# Substitutions in an antibody Fv against a YHS domain-containing protein

A loop methionine is the most distinctive residue of this site on the YHS domain-containing protein from Verrucomicrobiota. The binder is an antibody Fv. All structures and binding outcomes here are computed predictions, not measurements.

Target: MKRNTFFRGLAASIASLILASCAATAPGVKPYPSDKCIVTGNKLGSMGPPVTKVYQGQEVKFCCQPCANKFDANPEKYLSKLN

Starting Fv: VH: EVQLVQSGAEVKKPGSSVKVSCKASGGTFKDYIFSWVRQAPGQGLEWMGGIWPILDLTNYAQKFQGRVTITADESTSTAYMELSSLRSEDTAVYYCARLSINPDDDKSPYVSWGQGTLVTVSS VL: NFMLTQPHSVSESPGKTVTISCTRSSGSIGSNYVYWYQQRPGSAPTTVIYRASNRPSGVPDRFSGSIDSSSNSASLTISGLKTEDEADYYCQSSDFNRLISVFGGGTKLTVL

Predicted structure:
Amino acid sequence: MKRNTFFRGLAASIASLILASCAATAPGVKPYPSDKCIVTGNKLGSMGPPVTKVYQGQEVKFCCQPCANKFDANPEKYLSKLN
Amino acid sequence: EVQLVQSGAEVKKPGSSVKVSCKASGGTFKDYIFSWVRQAPGQGLEWMGGIWPILDLTNYAQKFQGRVTITADESTSTAYMELSSLRSEDTAVYYCARLSINPDDDKSPYVSWGQGTLVTVSS
Amino acid sequence: NFMLTQPHSVSESPGKTVTISCTRSSGSIGSNYVYWYQQRPGSAPTTVIYRASNRPSGVPDRFSGSIDSSSNSASLTISGLKTEDEADYYCQSSDFNRLISVFGGGTKLTVL
Repeated sequence: MKRNTFFRGLAASIASLILASCAATAPGVKPYPSDKCIVTGNKLGSMGPPVTKVYQGQEVKFCCQPCANKFDANPEKYLSKLN
Repeated sequence: EVQLVQSGAEVKKPGSSVKVSCKASGGTFKDYIFSWVRQAPGQGLEWMGGIWPILDLTNYAQKFQGRVTITADESTSTAYMELSSLRSEDTAVYYCARLSINPDDDKSPYVSWGQGTLVTVSS
Repeated sequence: NFMLTQPHSVSESPGKTVTISCTRSSGSIGSNYVYWYQQRPGSAPTTVIYRASNRPSGVPDRFSGSIDSSSNSASLTISGLKTEDEADYYCQSSDFNRLISVFGGGTKLTVL
């Protein structure tokens, strides 16, 4: 029984994303598992577009650039929150 | 409900300094951004500067750079603004304002205002 | 840095609709969230719109906020005007990447 959803039909929108972005979600990068800034706990998007980085194969997201700067000063302090 | 309670009105002489306090009740102090905004008689709102305590980050409007100092005391849940070298044109109501960034308090991450502190500078 | 420009005053009759504009001088109006504050004489400001279009609890639904990219502006719209809406209104936008806030000059609303 082929009860597969249309998720592949929605993937046609991916062609538009490919044209709009060369975003670096590289193969083997572990996605960020939260909708909250790793530094402040603030909801992503509440202060404008989130900032995204990759650190040692792990995607990390921040509510703003100053949070990303704070992370860069001590990454391991904040990465422990993902465990 | 978050409430911001400011220190009382002050009368100051030219050349002196004033330090206004803003005590936050409700929520966790480190989860907020504080701004200081003043309003001279009959004038609009003028941003002076802000502090983001969890990031240990401060910034000031260029007009006030060198005369204003904004600090926070996490242990008392209090933000402070100090304005030095006062002149008559510094006579204004001084407001603190707060934006919530606490995920546990994200019912409405909006700006709350203190009641204002009148500072009068007269010789 | 950018500036936010508002009309100095607007007026309209009770029951009608008024729109207060907030035009950004440089960069896109959509780059940073816009907030709207109401201030009655002798009182502290209160928030009537946050993050462009959201109302705090207790703000009537006749208050609405919007963004217009083509004019690079935000708008506060008040429908069904009441005499109690007579106040000063300020737009504000914050650039949290630089920890900067910018206020518009304010608009005096008169309800005639």

Numbering is sequential along each chain, with no antibody scheme applied. Binder residues carry VH or VL; unprefixed residues belong to the target.

At the start, the methionine, Met47, lies against VH Trp52, VH Ile101, VL Tyr33 and VL Phe96. VH Ile54 meets Thr40, while VH Leu55, VH Leu57 and VL Asn97 reach the helical stretch from Gln65 to Cys67. Each mutant is built on and compared with the reference, the best design so far.

## VH p.Asn102Gly

Mutant: VH p.Asn102Gly; predicted classification: affinity-enhancing. The CDR-H3 asparagine has no stable target contact, whereas glycine grazes Gly41, Asn42 and Lys43. Removing the side chain may let the backbone settle closer to this target loop. The mutant becomes the reference.

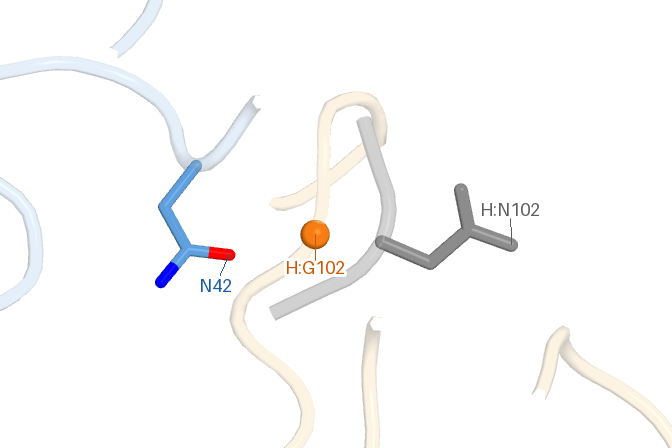
VH p.Asn102Gly beside target Asn42, with the old side chain in gray, the new residue in orange and the target in blue. Here and below, any dashes link polar atoms that lie close in one sampled model; the description keeps to bonds found in a majority of the models.

## VH p.Trp52Met + VH p.Ile101Val

With VH p.Trp52Met + VH p.Ile101Val applied, binding is predicted to be enhanced. In CDR-H2, methionine keeps tryptophan's contact with Met47 but gives up Cys63 and Cys64. In CDR-H3, valine meets Asn42 and Met47, as isoleucine does. Smaller nonpolar side chains may fit around Met47 more comfortably, though neither substitution can be credited alone. Both are carried forward.

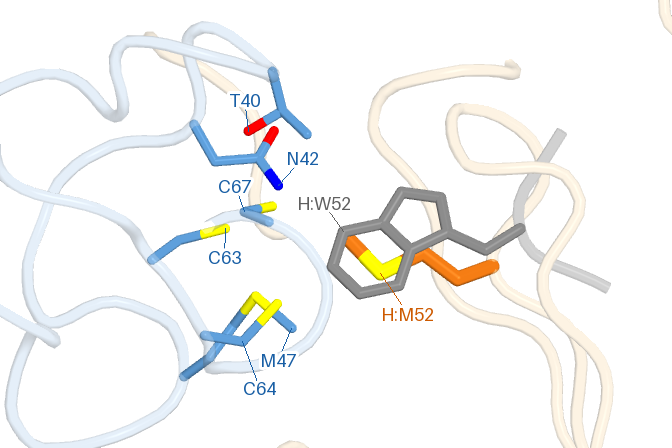
VH p.Trp52Met with target Thr40, Asn42, Met47, Cys63, Cys64 and Cys67.

## VL p.Leu99Phe

If I had to sum up the prediction for VL p.Leu99Phe in a word, it'd be better. Neither side chain at this CDR-L3 position consistently reaches the target, so the contacts do not explain the gain. Phenylalanine joins the reference.

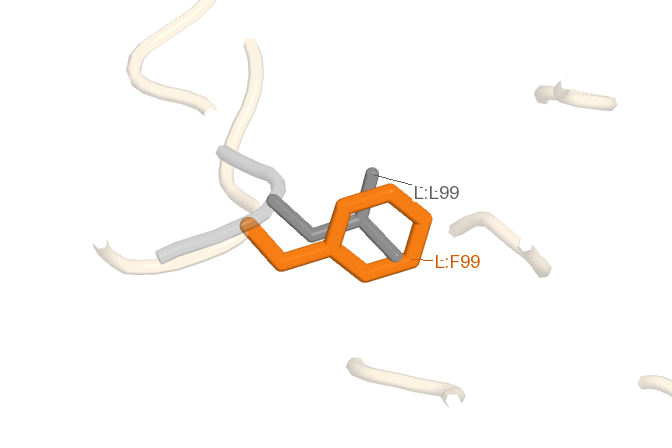
VL p.Leu99Phe, with no target residue near enough to draw.

## VH p.Ile54Phe + VH p.Ser100Tyr + VL p.Arg51Gln

Mutant: VH p.Ile54Phe + VH p.Ser100Tyr + VL p.Arg51Gln; predicted classification: strongly affinity-enhancing. The CDR-H2 phenylalanine retains Thr40 and also reaches Met47. VH position 100, in CDR-H3, has no lasting contact before or after. In CDR-L2, arginine rests on Ser46 and hydrogen-bonds to its backbone, while glutamine only brushes Gly45 and Ser46.

Elsewhere, VH Val101 gains contact with Ser46 and a backbone-to-backbone hydrogen bond with Lys43. VH Asp105 loses its packing against Lys43 and approaches the like-charged Asp35. Fuller coverage of Met47 and backbone pairing plausibly drive the gain, but the individual contributions are unresolved. All three substitutions enter the reference.

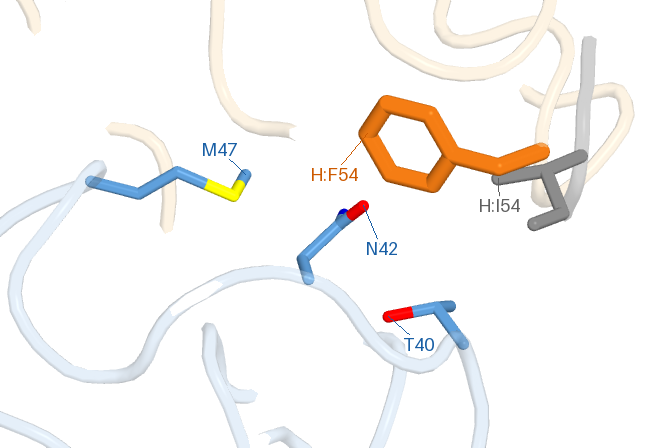
VH p.Ile54Phe with target Thr40, Asn42 and Met47.

## VL p.Ser31Phe

With VL p.Ser31Phe applied, binding is expected to be roughly maintained. Serine and phenylalanine both just skim Pro49 from CDR-L1, so the ring appears to find little surface to bury. The reference keeps serine.

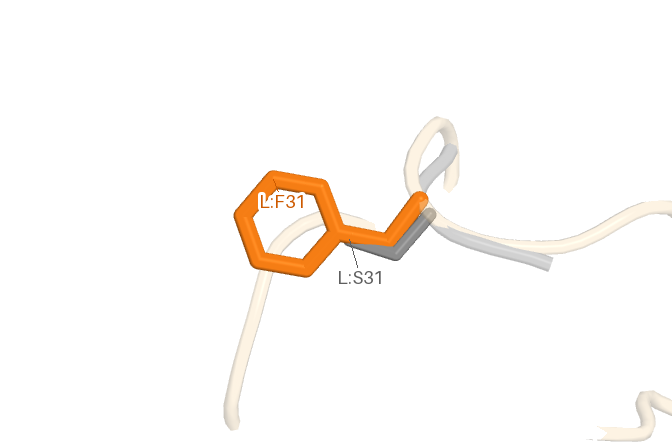
VL p.Ser31Phe, with no target residue close enough to show.

## VH p.Met52Trp + VH p.Phe54Ile + VH p.Val101Ile

In a word, the prediction for VH p.Met52Trp + VH p.Phe54Ile + VH p.Val101Ile is worse. All three restore starting residues. Tryptophan keeps Met47 and adds Cys64, Pro66 and Cys67, but VH position 54 and VH Ile33 lose Met47. The backbone hydrogen bonds from VH positions 101 and 102 to Lys43 also disappear.

Extra contact with the helix, including a new hydrogen bond from VH Leu55 to Lys70, apparently cannot offset a poorer fit against the loop. The reference is unchanged.

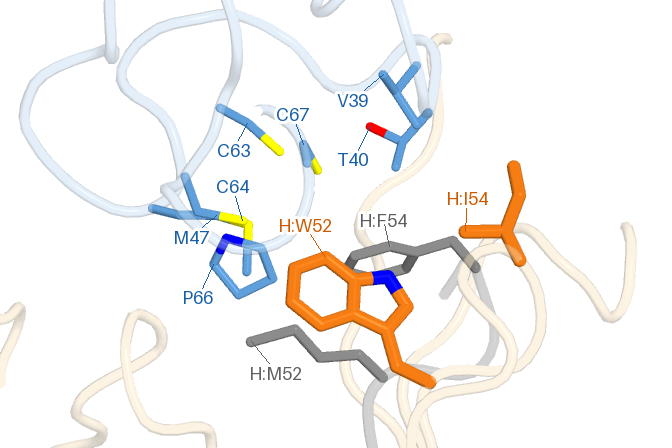
VH p.Met52Trp + VH p.Phe54Ile with target Val39, Thr40, Met47, Cys63, Cys64, Pro66 and Cys67.

## VH p.Met52Arg

Mutant: VH p.Met52Arg; predicted classification: strongly affinity-reducing. The reference methionine lies against Met47. With arginine, the complex cannot be modelled reliably, leaving no new contacts to interpret. A likely cause is the cost of burying a charge among nonpolar side chains. Methionine stays.

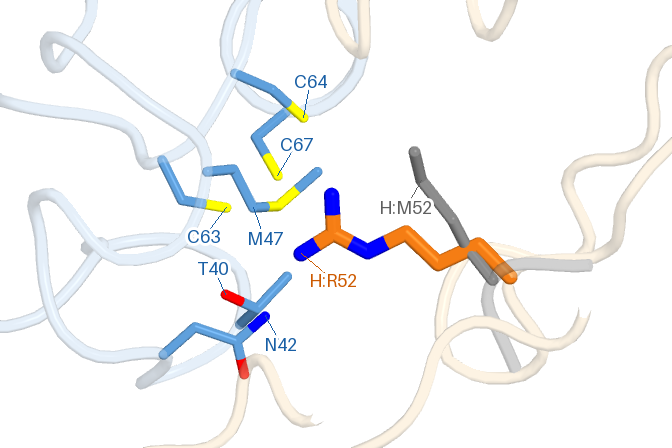
VH p.Met52Arg with target Thr40, Asn42, Met47, Cys63, Cys64 and Cys67.

## VL p.Asn97Tyr

With VL p.Asn97Tyr applied, modelled binding is reduced. The CDR-L3 asparagine touches Gln65 and hydrogen-bonds to its backbone. Tyrosine keeps the contact without the bond, and VL Tyr33 no longer rests against Gly45. The bulky ring may fit poorly beside the helix and disturb nearby packing. It is not carried forward.

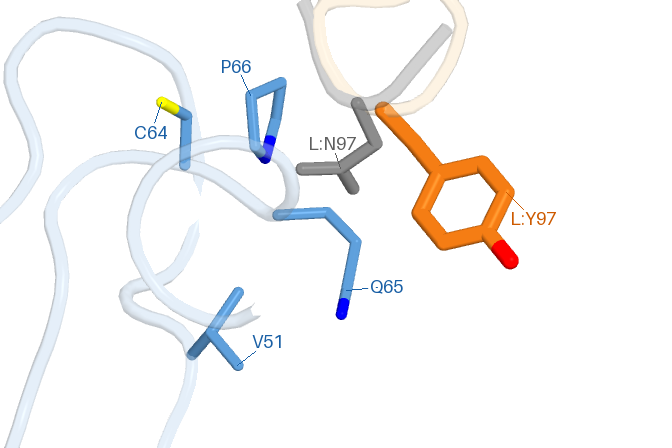
VL p.Asn97Tyr with target Val51, Cys64, Gln65 and Pro66.

## VH p.Val101Ile + VH p.Asp105Glu

My word for the computed outcome of VH p.Val101Ile + VH p.Asp105Glu is worse. In CDR-H3, glutamate reproduces aspartate's salt bridges to Lys36 and Lys43 and remains near Asp35. Isoleucine keeps Met47 but trades Ser46 for Asn42, and VH positions 101 and 102 lose their backbone bonds to Lys43. Packing also lapses between VH Leu55 and Thr40, and between VL Tyr33 and Gly45.

The added bulk may push CDR-H3 out of register, though either substitution could be responsible. The reference stands.

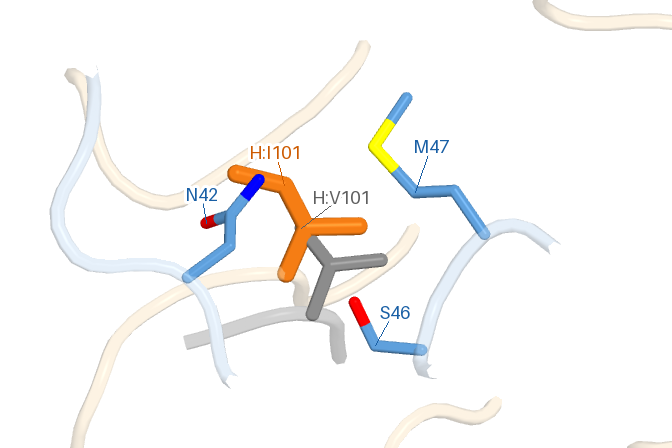
VH p.Val101Ile with target Asn42, Ser46 and Met47.

## VL p.Asn97Thr

Mutant: VL p.Asn97Thr; predicted classification: affinity-neutral. Like tyrosine, threonine touches Gln65 without asparagine's hydrogen bond. That bond therefore looks dispensable, and size becomes the likelier explanation for the tyrosine result. The reference retains asparagine.

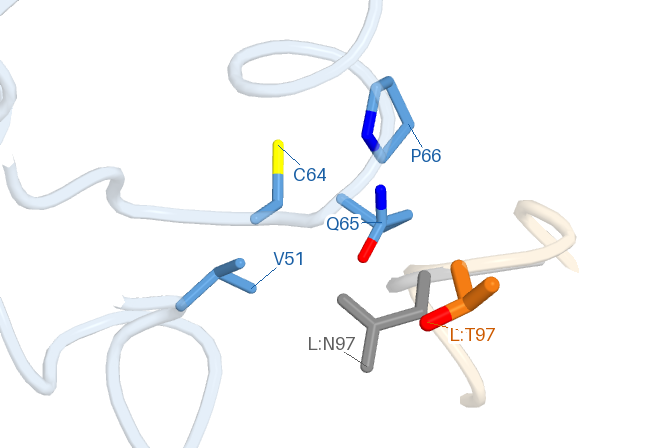
VL p.Asn97Thr with target Val51, Cys64, Gln65 and Pro66.

## VH p.Phe54Ser + VH p.Leu57Val + VH p.Gly102His

With VH p.Phe54Ser + VH p.Leu57Val + VH p.Gly102His applied, predicted binding is greatly reduced. Serine replaces packing against Thr40 and Met47 with glancing contact at Thr40 and Lys70. Valine scarcely reaches Pro66, which leucine covers. Histidine loses glycine's backbone bond to Lys43 and finds no stable partner.

The losses spread: VH Met52 leaves Met47, VH Val101 loses its Lys43 bond, and VH Asp105 its Lys36 salt bridge. Nonpolar coverage and loop pairing seem to fail together, with no single substitution isolated as the cause. None is kept.

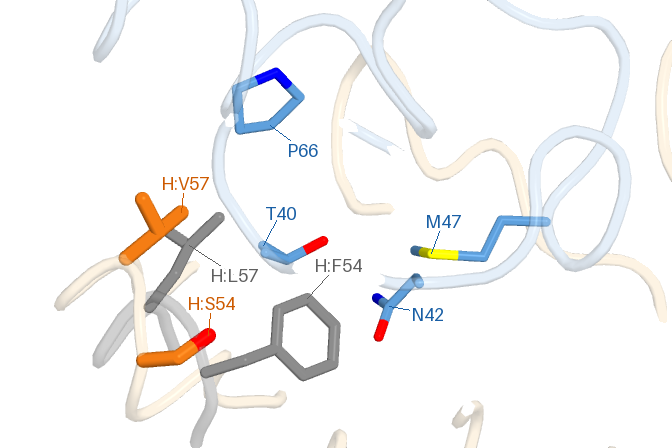
VH p.Phe54Ser + VH p.Leu57Val with target Thr40, Asn42, Met47 and Pro66.

## VH p.Val101Asn + VL p.Tyr35Gln

If I had to sum up the prediction for VH p.Val101Asn + VL p.Tyr35Gln, it'd be much worse. Asparagine still touches Met47 and forms hydrogen bonds with Asn42 and Ser46, but lacks valine's backbone bond to Lys43. In CDR-L1, glutamine loses tyrosine's faint contact with Ser46.

VH Met52 and VH Phe54 both come away from Met47, suggesting that new polar contacts are a poor exchange for enclosing its nonpolar side chain. Neither substitution is tested alone, and neither is retained.

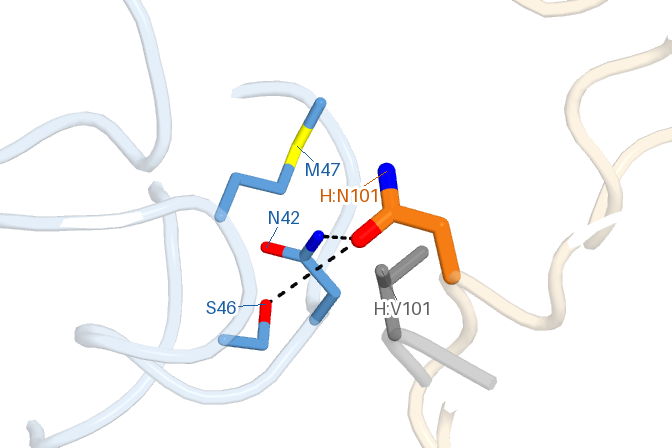
VH p.Val101Asn with target Asn42, Ser46 and Met47.

## VH p.Val101Gln + VL p.Phe96Val + VL p.Asn97Ile

Mutant: VH p.Val101Gln + VL p.Phe96Val + VL p.Asn97Ile; predicted classification: strongly affinity-reducing. No trustworthy bound arrangement emerges. In the reference, VH Val101 and VL Phe96 contact Met47, and VL Asn97 meets Gln65. Making one neighbour of Met47 polar while shrinking another may dismantle its pocket, but there are no new contacts to confirm this. The reference stays.

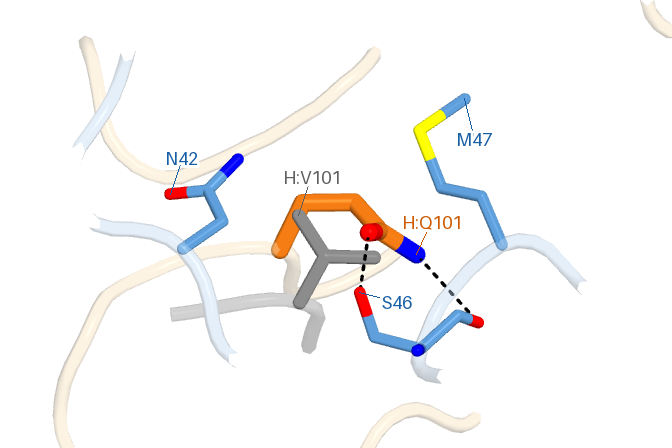
VH p.Val101Gln with target Asn42, Ser46 and Met47.

## VL p.Gln51Arg + VL p.Ala52Gly

With VL p.Gln51Arg + VL p.Ala52Gly applied, computed binding is about the same. In CDR-L2, arginine only brushes Gly45 and Ser46, as glutamine does, and neither alanine nor glycine engages the target.

VH Gly102 loses its Lys43 bond, while VH Asp105 loses both its Lys36 salt bridge and its proximity to Asp35. Relief of repulsion may offset the losses, or these contacts may individually matter little. The pair is not adopted.

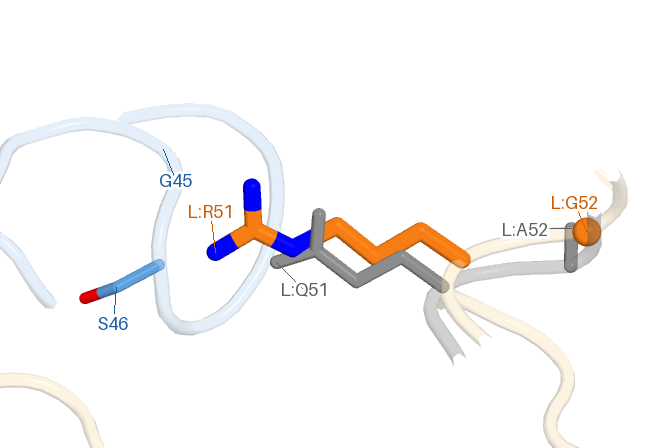
VL p.Gln51Arg + VL p.Ala52Gly with target Gly45 and Ser46.

## VL p.Ser31Gly

In a word, the prediction for VL p.Ser31Gly is neutral. Glycine grazes Pro49 just as serine and phenylalanine do, suggesting that size matters little here. Serine remains.

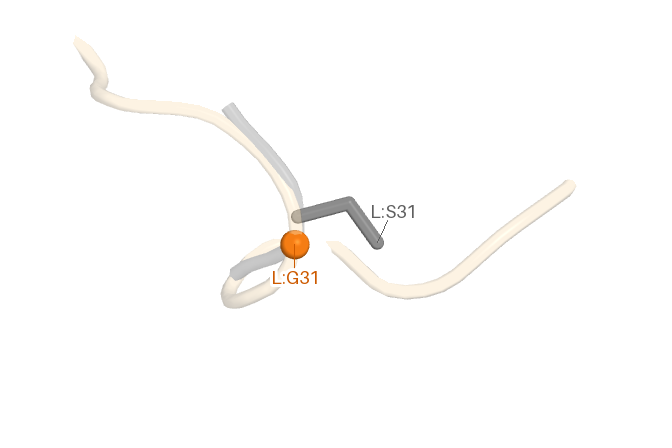
VL p.Ser31Gly, with no target residue within drawing range.

## The resulting Fv and the target's preferences

The best design overall carries VH p.Trp52Met + VH p.Ile54Phe + VH p.Ser100Tyr + VH p.Ile101Val + VH p.Asn102Gly + VL p.Arg51Gln + VL p.Leu99Phe. It is predicted to bind far better than the start, with a confidently modelled interface.

Final Fv: VH: EVQLVQSGAEVKKPGSSVKVSCKASGGTFKDYIFSWVRQAPGQGLEWMGGIMPFLDLTNYAQKFQGRVTITADESTSTAYMELSSLRSEDTAVYYCARLYVGPDDDKSPYVSWGQGTLVTVSS VL: NFMLTQPHSVSESPGKTVTISCTRSSGSIGSNYVYWYQQRPGSAPTTVIYQASNRPSGVPDRFSGSIDSSSNSASLTISGLKTEDEADYYCQSSDFNRFISVFGGGTKLTVL

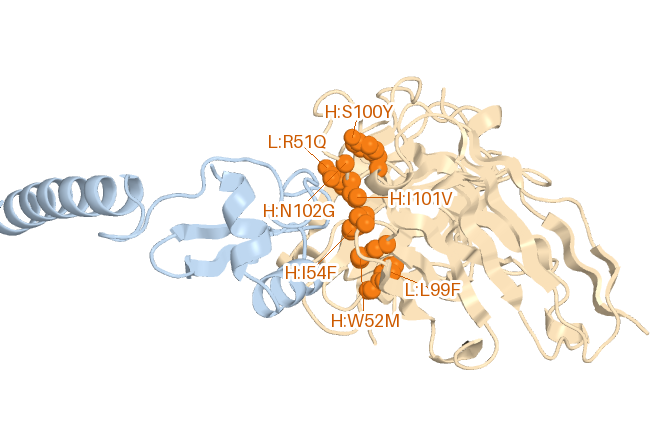
The whole final complex, with the target in pale blue, the binder in pale orange and side chains differing from the start as orange spheres.

The predictions chiefly favor a nonpolar enclosure for Met47: flexible VH Met52, aromatic VH Phe54 and compact VH Val101, alongside VH Ile33, VL Tyr33 and VL Phe96. They also favor a CDR-H3 that pairs its backbone with Lys43, using valine and glycine at VH positions 101 and 102. Acidic VH Asp105 bridges to Lys36 and Lys43, though its separate value is untested.

At the helix, the preferred design covers Pro66 with VH Leu55 and VH Leu57, and meets Gln65 with a small polar residue at VL position 97, where asparagine and threonine perform similarly. VL position 31 is tolerant.

The predictions argue against arginine at VH position 52 and tyrosine at VL position 97. They also disfavor combinations that enlarge VH positions 101 or 102, make VH position 101 polar, or strip aromatic cover from Met47.